A tryptophan on one of the target's helices anchors this site, with a phenylalanine nearby and arginines and glutamates around them. The target is a bacterial phage terminase small subunit of the P27 family, and the binder is a nanobody, numbered sequentially along its chain.

Target: MVKAPQYLRPETRRWWRQVVAEYDLEPHHLRLLTLAAEVWDRYQAARATLDELGLTYEYKGRPHARPEVAIERDSRLAFARLLRELALDVEAPAESRPPMIGGRRER

Starting nanobody: QVQLVESVGGLVQPGDSLRLSCAASGPTSRIVSIAWFRQVPGKEREFVSHIFLDVFIQYADSVEGRFTISRDSAKRTVYLQMNTLAPEDTAAYYCAALTRLTIRLVRPEVYDSWGQGTLVTVSS

Predicted starting complex, target first:
Amino acid sequence: MVKAPQYLRPETRRWWRQVVAEYDLEPHHLRLLTLAAEVWDRYQAARATLDELGLTYEYKGRPHARPEVAIERDSRLAFARLLRELALDVEAPAESRPPMIGGRRER
Amino acid sequence: QVQLVESVGGLVQPGDSLRLSCAASGPTSRIVSIAWFRQVPGKEREFVSHIFLDVFIQYADSVEGRFTISRDSAKRTVYLQMNTLAPEDTAAYYCAALTRLTIRLVRPEVYDSWGQGTLVTVSS
Repeated sequence: MVKAPQYLRPETRRWWRQVVAEYDLEPHHLRLLTLAAEVWDRYQAARATLDELGLTYEYKGRPHARPEVAIERDSRLAFARLLRELALDVEAPAESRPPMIGGRRER
Repeated sequence: QVQLVESVGGLVQPGDSLRLSCAASGPTSRIVSIAWFRQVPGKEREFVSHIFLDVFIQYADSVEGRFTISRDSAKRTVYLQMNTLAPEDTAAYYCAALTRLTIRLVRPEVYDSWGQGTLVTVSS
């Protein structure tokens, strides 16, 4: 029985388990899935900070972008790229991209 | 909770275009995916299109090339531009939003917020 990493947030562990239950993943794919889950938690943390504190902070009377602005954007894009690399969008038809492995996941 | 309000649909002729909008309000920063579904009476809701994480766009095969989903980030409105409409596009159109991470984003049952629906009729 494969278990989701304990350090993931509960909702992210649930998603990780859903993917493992629905897809026949090889060990390499499982490592990428775990990375995607970690990136999702980073994305959520950055969003929570921005929701609470806003996009900017003041230093010496001038507004500056919070570091979380870039973290949110980069994490969101990284998660999307990892999903595409795992071909999880194959279940939902891929936008103009060929499947990574035709008919069956790489073994 | 996220609330969704669709624009008024319409009655059009085959070959016409129509643009639907869906205005989102509430905790919209939590939205992971916004989608359009459609339903013909007596049938199940059918996936039309979605925007996932503001980066992935997907269309059902039956509408690809004719429909375009887009968003107006300034107003948190999602649009469905429907071109080259045919009688088989007649349906109630629904926008839907998802605020949690899950799989199978083409399936209506994963979406947790729905608009009331709007009727699009393409005369035969």

Every structure and outcome here came from computer prediction, and none was measured at the bench. Edited residues always belong to the binder. The starting design served as the baseline until something beat it.

The first variant was Ser29→Asn + Ile31→Ala + Leu101→Met + Arg104→Met. Ser29 had hydrogen-bonded to target Arg47 and Asp51, and Ile31 had no steady partner. Leu101 lay against target Trp15, Trp40 and Phe79, with a backbone hydrogen bond to Glu11, while Arg104 formed salt bridges with target Glu22 and Glu91. This form was predicted to grip much less tightly. No reliable pose emerged, so lost charge pairing is only one possible cause.

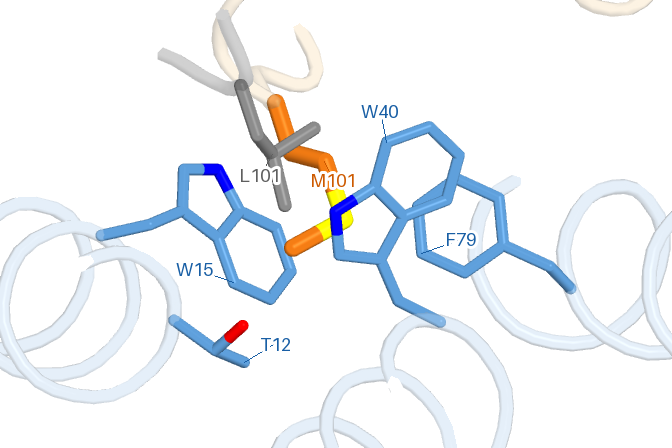
Leu101→Met near Trp15, Trp40 and Phe79, with the old side chain gray, the new one orange and target residues blue. These views use one predicted model apiece and draw its polar contacts as dashes; the discussion ignores those that don't recur across predictions.

Phe56→Tyr + Leu101→Tyr changed a ring resting on target Ala80 and Arg84, along with that same leucine. Introduced together, they severely impaired predicted binding. The placement was uncertain, but tyrosine may be too bulky among the target's aromatics.

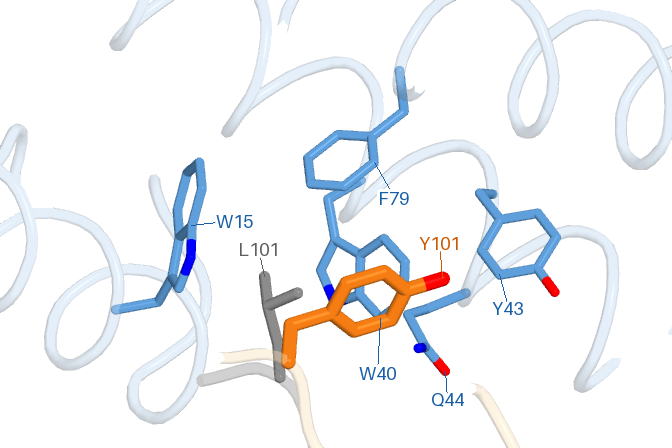
Leu101→Tyr, laid onto the baseline pose, near target Trp15, Trp40 and Phe79.

Gln58→Phe + Leu101→Gln paired a residue lacking steady contacts with the leucine again. Predicted affinity fell far below the baseline, with no dependable pose. A polar amide would probably be a poor match for that greasy patch.

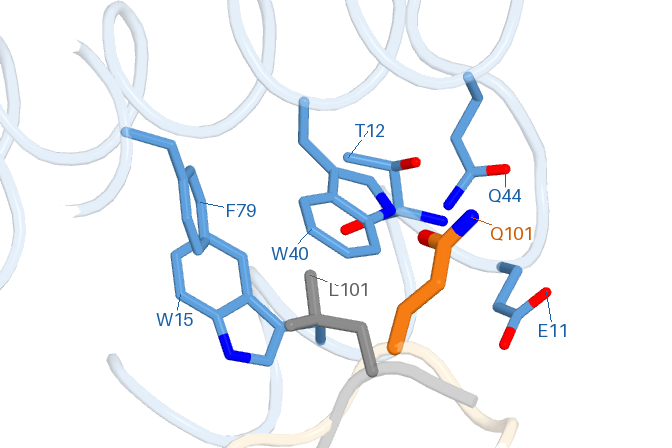
Leu101→Gln, laid onto the baseline pose, near target Trp15, Trp40 and Phe79.

Next came Ser29→Asn + Arg30→Leu + Ile57→Val + Leu101→Thr. Besides the serine and leucine already described, this replaced Arg30, close to the like charge of target Arg47, and Ile57, which had no regular partner. Following these edits, modelled binding was far weaker and the docking unresolved. Any relief of repulsion was apparently outweighed.

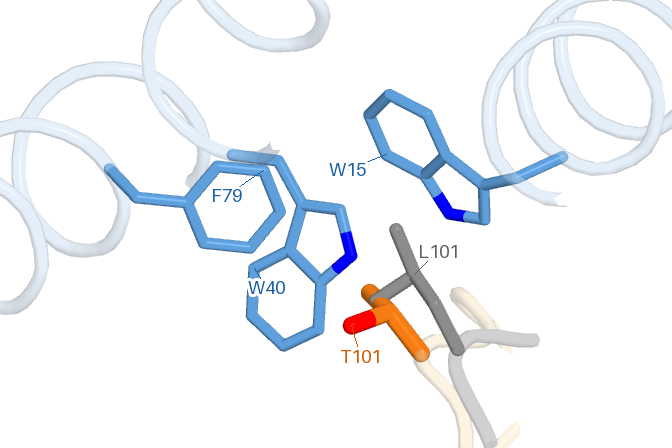
Leu101→Thr, laid onto the baseline pose, near target Trp15, Trp40 and Phe79.

In Ser29→Gly + Ile57→Leu + Tyr59→Trp + Leu101→Val, only Ser29 and Leu101 had held steady contacts. Set against the baseline, the variant was a much weaker predicted binder, without a trustworthy pose. These results suggested that the aromatic patch wants leucine's particular shape, although Leu101 was never edited alone.

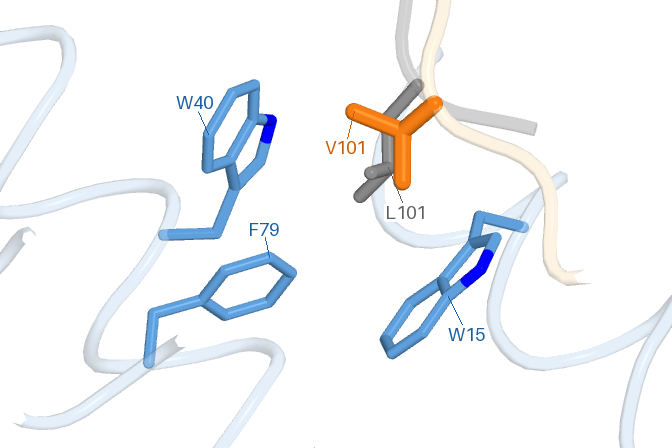
Leu101→Val near target Trp15, Trp40 and Phe79.

Phe52→Tyr + Leu53→Val + Thr102→Ser + Ile103→Met touched CDR2 and CDR3. Phe52 had lain on target Phe79 and Leu83, and Leu53 on target Trp40, Arg76 and Phe79. Thr102 grazed target Trp15 and Gln18, and Ile103 met target Glu22. Predicted binding dropped sharply and no pose was convincing. An added hydroxyl and a shorter side chain may have spoiled CDR2's hydrophobic fit.

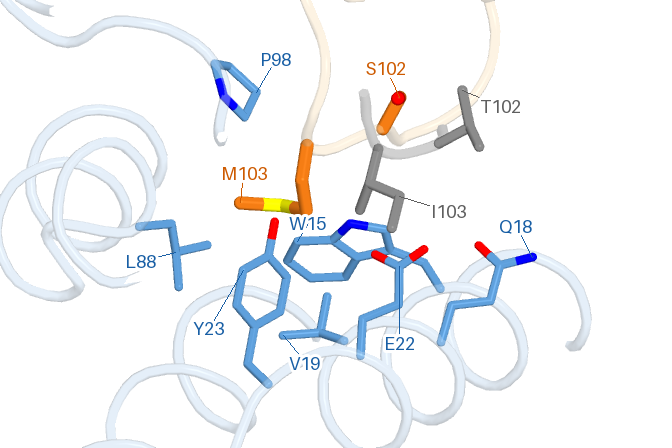
Ile103→Met and Thr102→Ser near target Trp15, Gln18, Val19 and Glu22.

Asp54→Lys + Arg100→Lys + Ile103→Tyr + Arg104→Ser altered light contacts (Asp54 with target Arg76, Arg100 with target Glu11 and Arg14) and both residues on target Glu22. This form was expected to hold far less tightly. It could not be placed reliably, but serine cannot make salt bridges, and lysine might repel target Arg76.

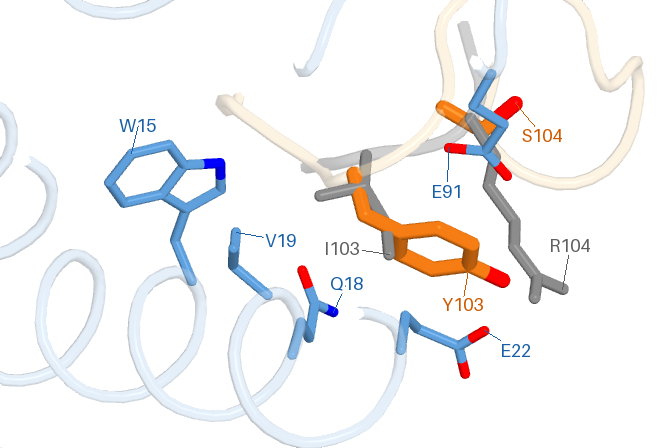
Ile103→Tyr and Arg104→Ser, laid onto the baseline pose, near target Glu22 and Glu91.

Ile31→Gln + Ile103→Gly replaced one isoleucine without a steady partner and another lying on target Glu22. The pair badly impaired computed binding and left the pose undetermined. Glycine offers no side chain to bury and may have loosened CDR3.

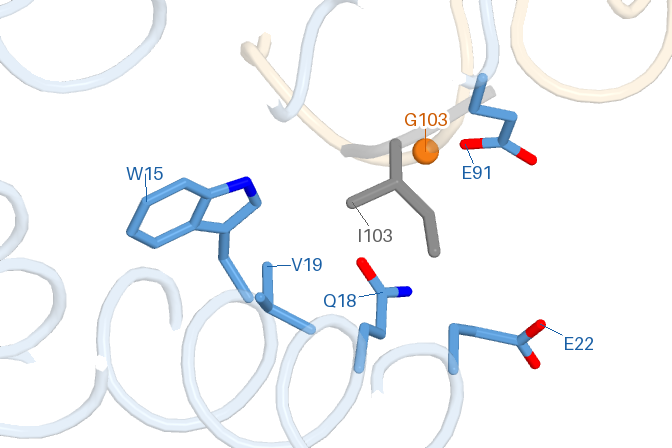
Ile103→Gly, laid onto the baseline pose, near target Gln18, Val19 and Glu22.

Ser29→Asp + Asp54→Leu changed the serine bonded to target Arg47 and Asp51 and the aspartate brushing target Arg76. Predicted affinity was greatly diminished. With no credible pose, repulsion between the new aspartate and target Asp51 remained a guess.

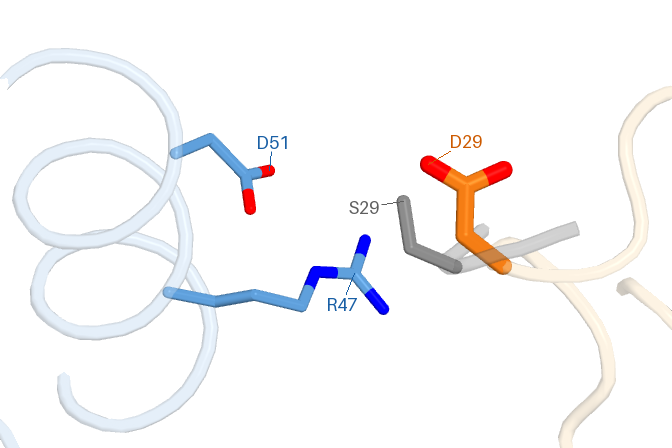
Ser29→Asp near target Arg47 and Asp51.

Val32→Ala + Tyr59→Phe trimmed a valine resting on target Trp40 and a tyrosine with no lasting contact. Afterwards the nanobody was predicted to bind far more weakly, in no definite orientation. Alanine was probably too short to cover the tryptophan.

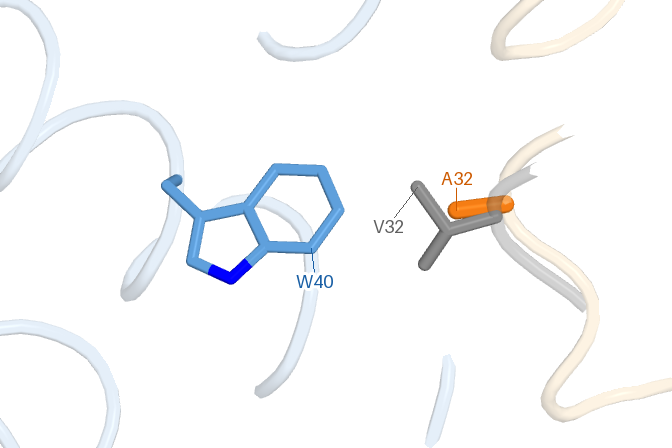
Val32→Ala beside target Trp40.

Arg30→Lys + Leu53→Ile edited the arginine near target Arg47 and the leucine on target Trp40, Arg76 and Phe79. This variant was a much stronger predicted binder and became the baseline. Ile53 kept the same partners, while Lys30 only skimmed target Arg47. Binder Ile31 gained a backbone hydrogen bond to that arginine, and binder Phe56 added contacts with target Leu83 and Asp89. Eased repulsion is a plausible explanation, though neither edit was tested separately.

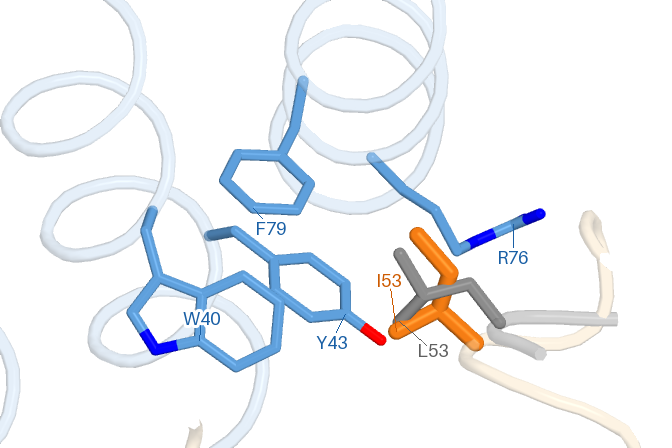
Leu53→Ile among target Trp40, Tyr43, Arg76 and Phe79.

On that background came Lys30→Glu + Ile31→Val + Asp54→Val + Arg104→Tyr. Lys30 and Ile31 had met target Arg47, and Asp54 had grazed target Arg76. Binder Arg104 paired with target Glu22 and made a backbone hydrogen bond to Glu91, though it also sat near the target's own Arg104. Predicted binding fell steeply, with no settled pose. Losing the salt bridge may have contributed.

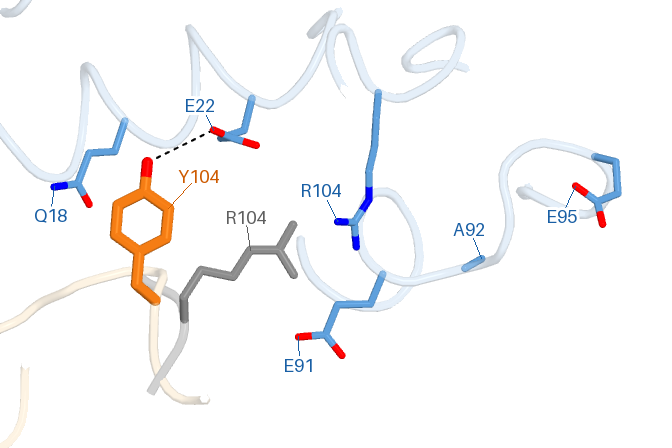
Arg104→Tyr near target Glu22, Glu91 and Arg104.

Val32→Leu + Ile53→Leu + Phe56→Asp + Ile103→Leu followed. Val32 had touched target Trp40, and Ile53 target Trp40, Arg76 and Phe79. Phe56 covered target Ala80, Leu83, Arg84 and Asp89, while Ile103 lay on target Gln18 and Glu22. This form was predicted to grip more tightly, and it took over as the baseline.

The pose shifted. Leu32 stayed on target Trp40, Leu53 added a backbone hydrogen bond to target Arg76, and Asp56 formed a salt bridge with target Arg84. Leu103 settled among target Val19, Tyr23, Leu83 and Leu86. Better burial and charge pairing probably outweighed the lost hydrogen bonds from binder Ser29 to target Asp51 and binder Ile31 to target Arg47, but no single edit can be credited.

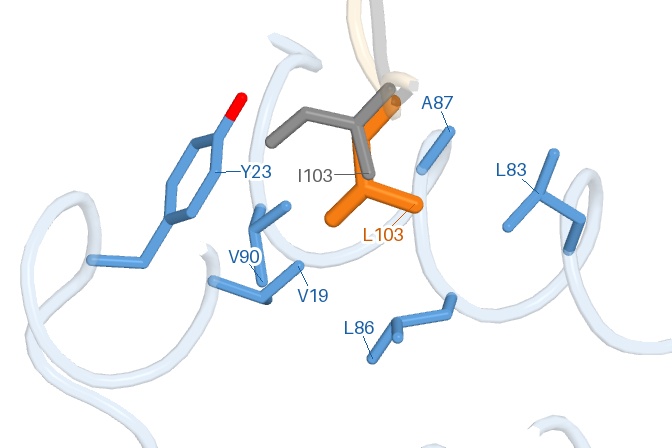
Ile103→Leu, with the old binder laid onto the new pose, near target Val19, Tyr23, Leu83 and Leu86.

Ser29→Tyr + Phe52→Ile + Thr102→Leu + Leu103→Met came next. Ser29 had a backbone hydrogen bond to target Arg47, Phe52 covered target Phe79, Ala80 and Leu83, Thr102 brushed target Trp15 and Leu83, and Leu103 filled its new pocket. The edits greatly impaired predicted binding. In a shifted pose, Tyr29 rested on target Asp51, Ile52 kept only target Leu83, and Met103 left target Leu83 and Leu86 for Glu22. Thinner hydrophobic packing was the likely cost.

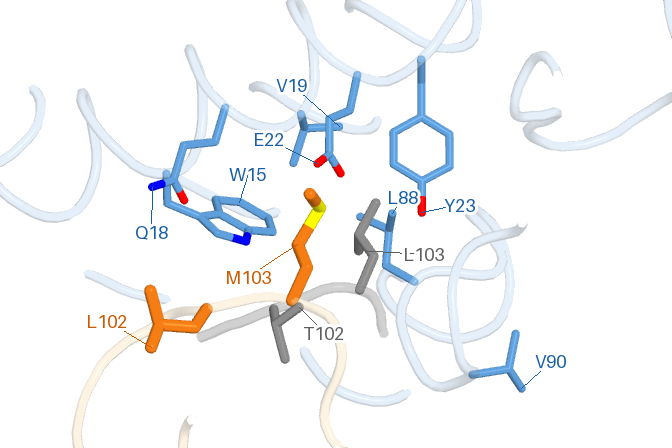
Leu103→Met and Thr102→Leu near target Trp15, Val19, Glu22 and Tyr23.

Leu32→Phe + Phe52→Val + Val55→Glu + Ile57→Val changed the leucine on target Trp40, that same phenylalanine, a valine on target Arg76 and Leu77, and an isoleucine grazing target Arg84. Computed affinity ended far below the baseline, and the docking was unclear. Valine presumably could not replace the ring's broad surface.

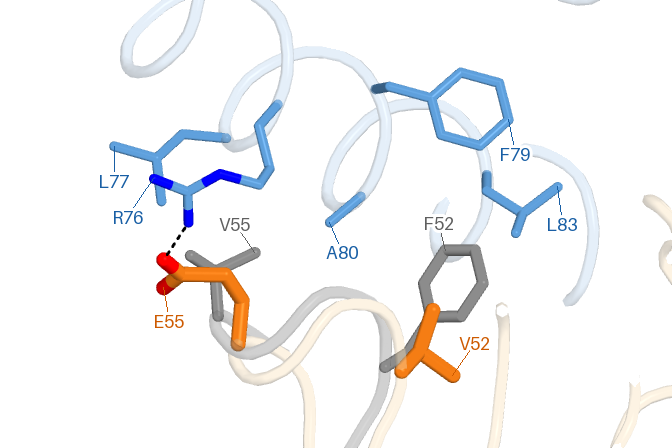
Val55→Glu and Phe52→Val near target Arg76, Leu77, Phe79 and Leu83.

In Lys30→Gly + Ile34→Met + Arg104→Pro + Glu109→Ser, only Arg104 had steady partners, bridging to target Glu22 and hydrogen-bonding to target Tyr23. Following these edits, expected binding was much weaker. The pose moved, Pro104 lay on target Glu91, Ala92 and Pro93, and binder Leu103 lost target Tyr23 and Leu86. The arginine may have helped hold its neighbor in the pocket.

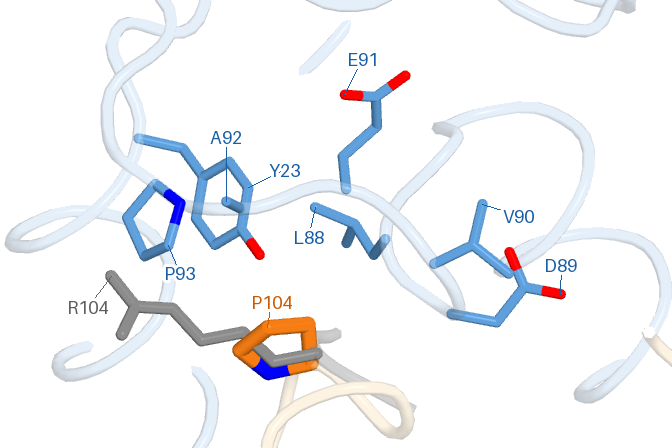
Arg104→Pro near target Tyr23, Glu91, Ala92 and Pro93.

Val55→Tyr + Gln58→Trp enlarged the valine on target Arg76 and Leu77 and a glutamine now lying on target Arg84. Compared with the baseline, this was a far weaker predicted binder. The pose shifted, yet Tyr55 touched target Leu77 and Ala80 and hydrogen-bonded to Arg81, while Trp58 kept target Arg84. These contacts did not explain the loss.

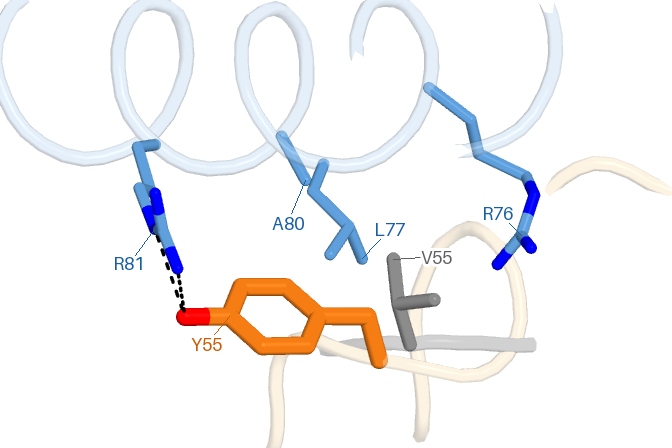
Val55→Tyr near target Arg76, Leu77, Ala80 and Arg81.

Asp54→Ser + Val55→Leu + Leu103→Met + Arg104→Val replaced the residues by target Arg76, the pocket leucine and the arginine paired with target Glu22. Modelled binding dropped heavily and no pose could be trusted. Disturbing the pocket and salt bridge together was a plausible cause.

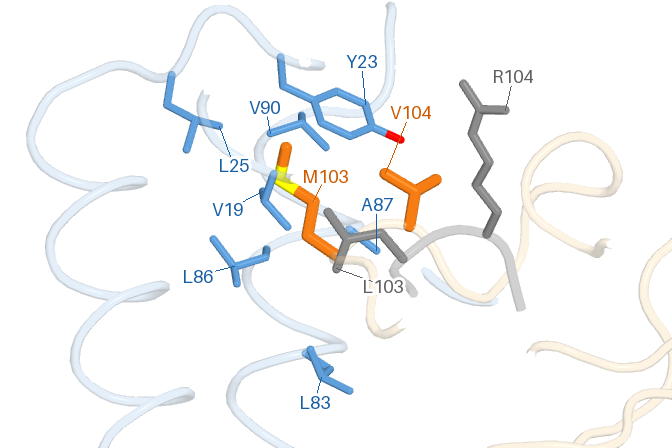
Leu103→Met and Arg104→Val near target Val19, Tyr23, Leu83 and Leu86.

The best design therefore differed from the start by Arg30→Lys + Val32→Leu + Phe56→Asp + Ile103→Leu, with position 53 back to leucine. Its predicted binding was far better than the start's, though confidence in the interface was only moderate.

Final nanobody: QVQLVESVGGLVQPGDSLRLSCAASGPTSKILSIAWFRQVPGKEREFVSHIFLDVDIQYADSVEGRFTISRDSAKRTVYLQMNTLAPEDTAAYYCAALTRLTLRLVRPEVYDSWGQGTLVTVSS

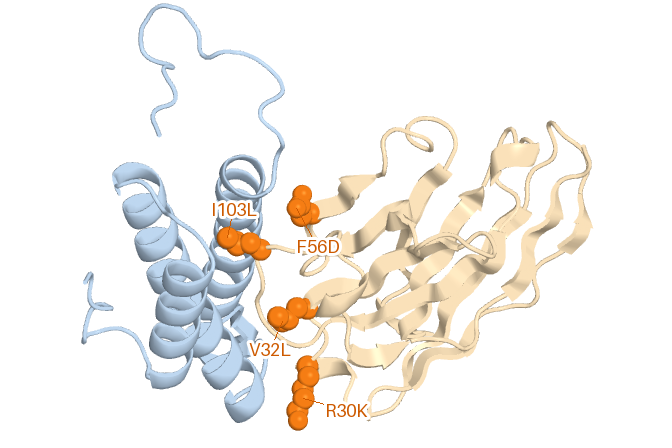
The final complex, with the target pale blue, the binder pale orange and side chains that differ from the start as orange spheres.

Since edits always came in groups, each preference is an inference. The predictions favored a hydrophobic core of binder Leu32, Phe52, Leu53 (or isoleucine) and Leu101 over target Trp15, Trp40, Phe79 and Leu83, plus Leu103 in the pocket by target Val19, Tyr23 and Leu86. At the rim, they favored binder Asp56 against target Arg84, Arg104 against target Glu22, a small Ser29 by target Arg47, and a compact Val55 on target Leu77. They argued against arginine at binder position 30, shrinking the core side chains, bulky rings at 55 and 58, and replacing Leu101 or Arg104.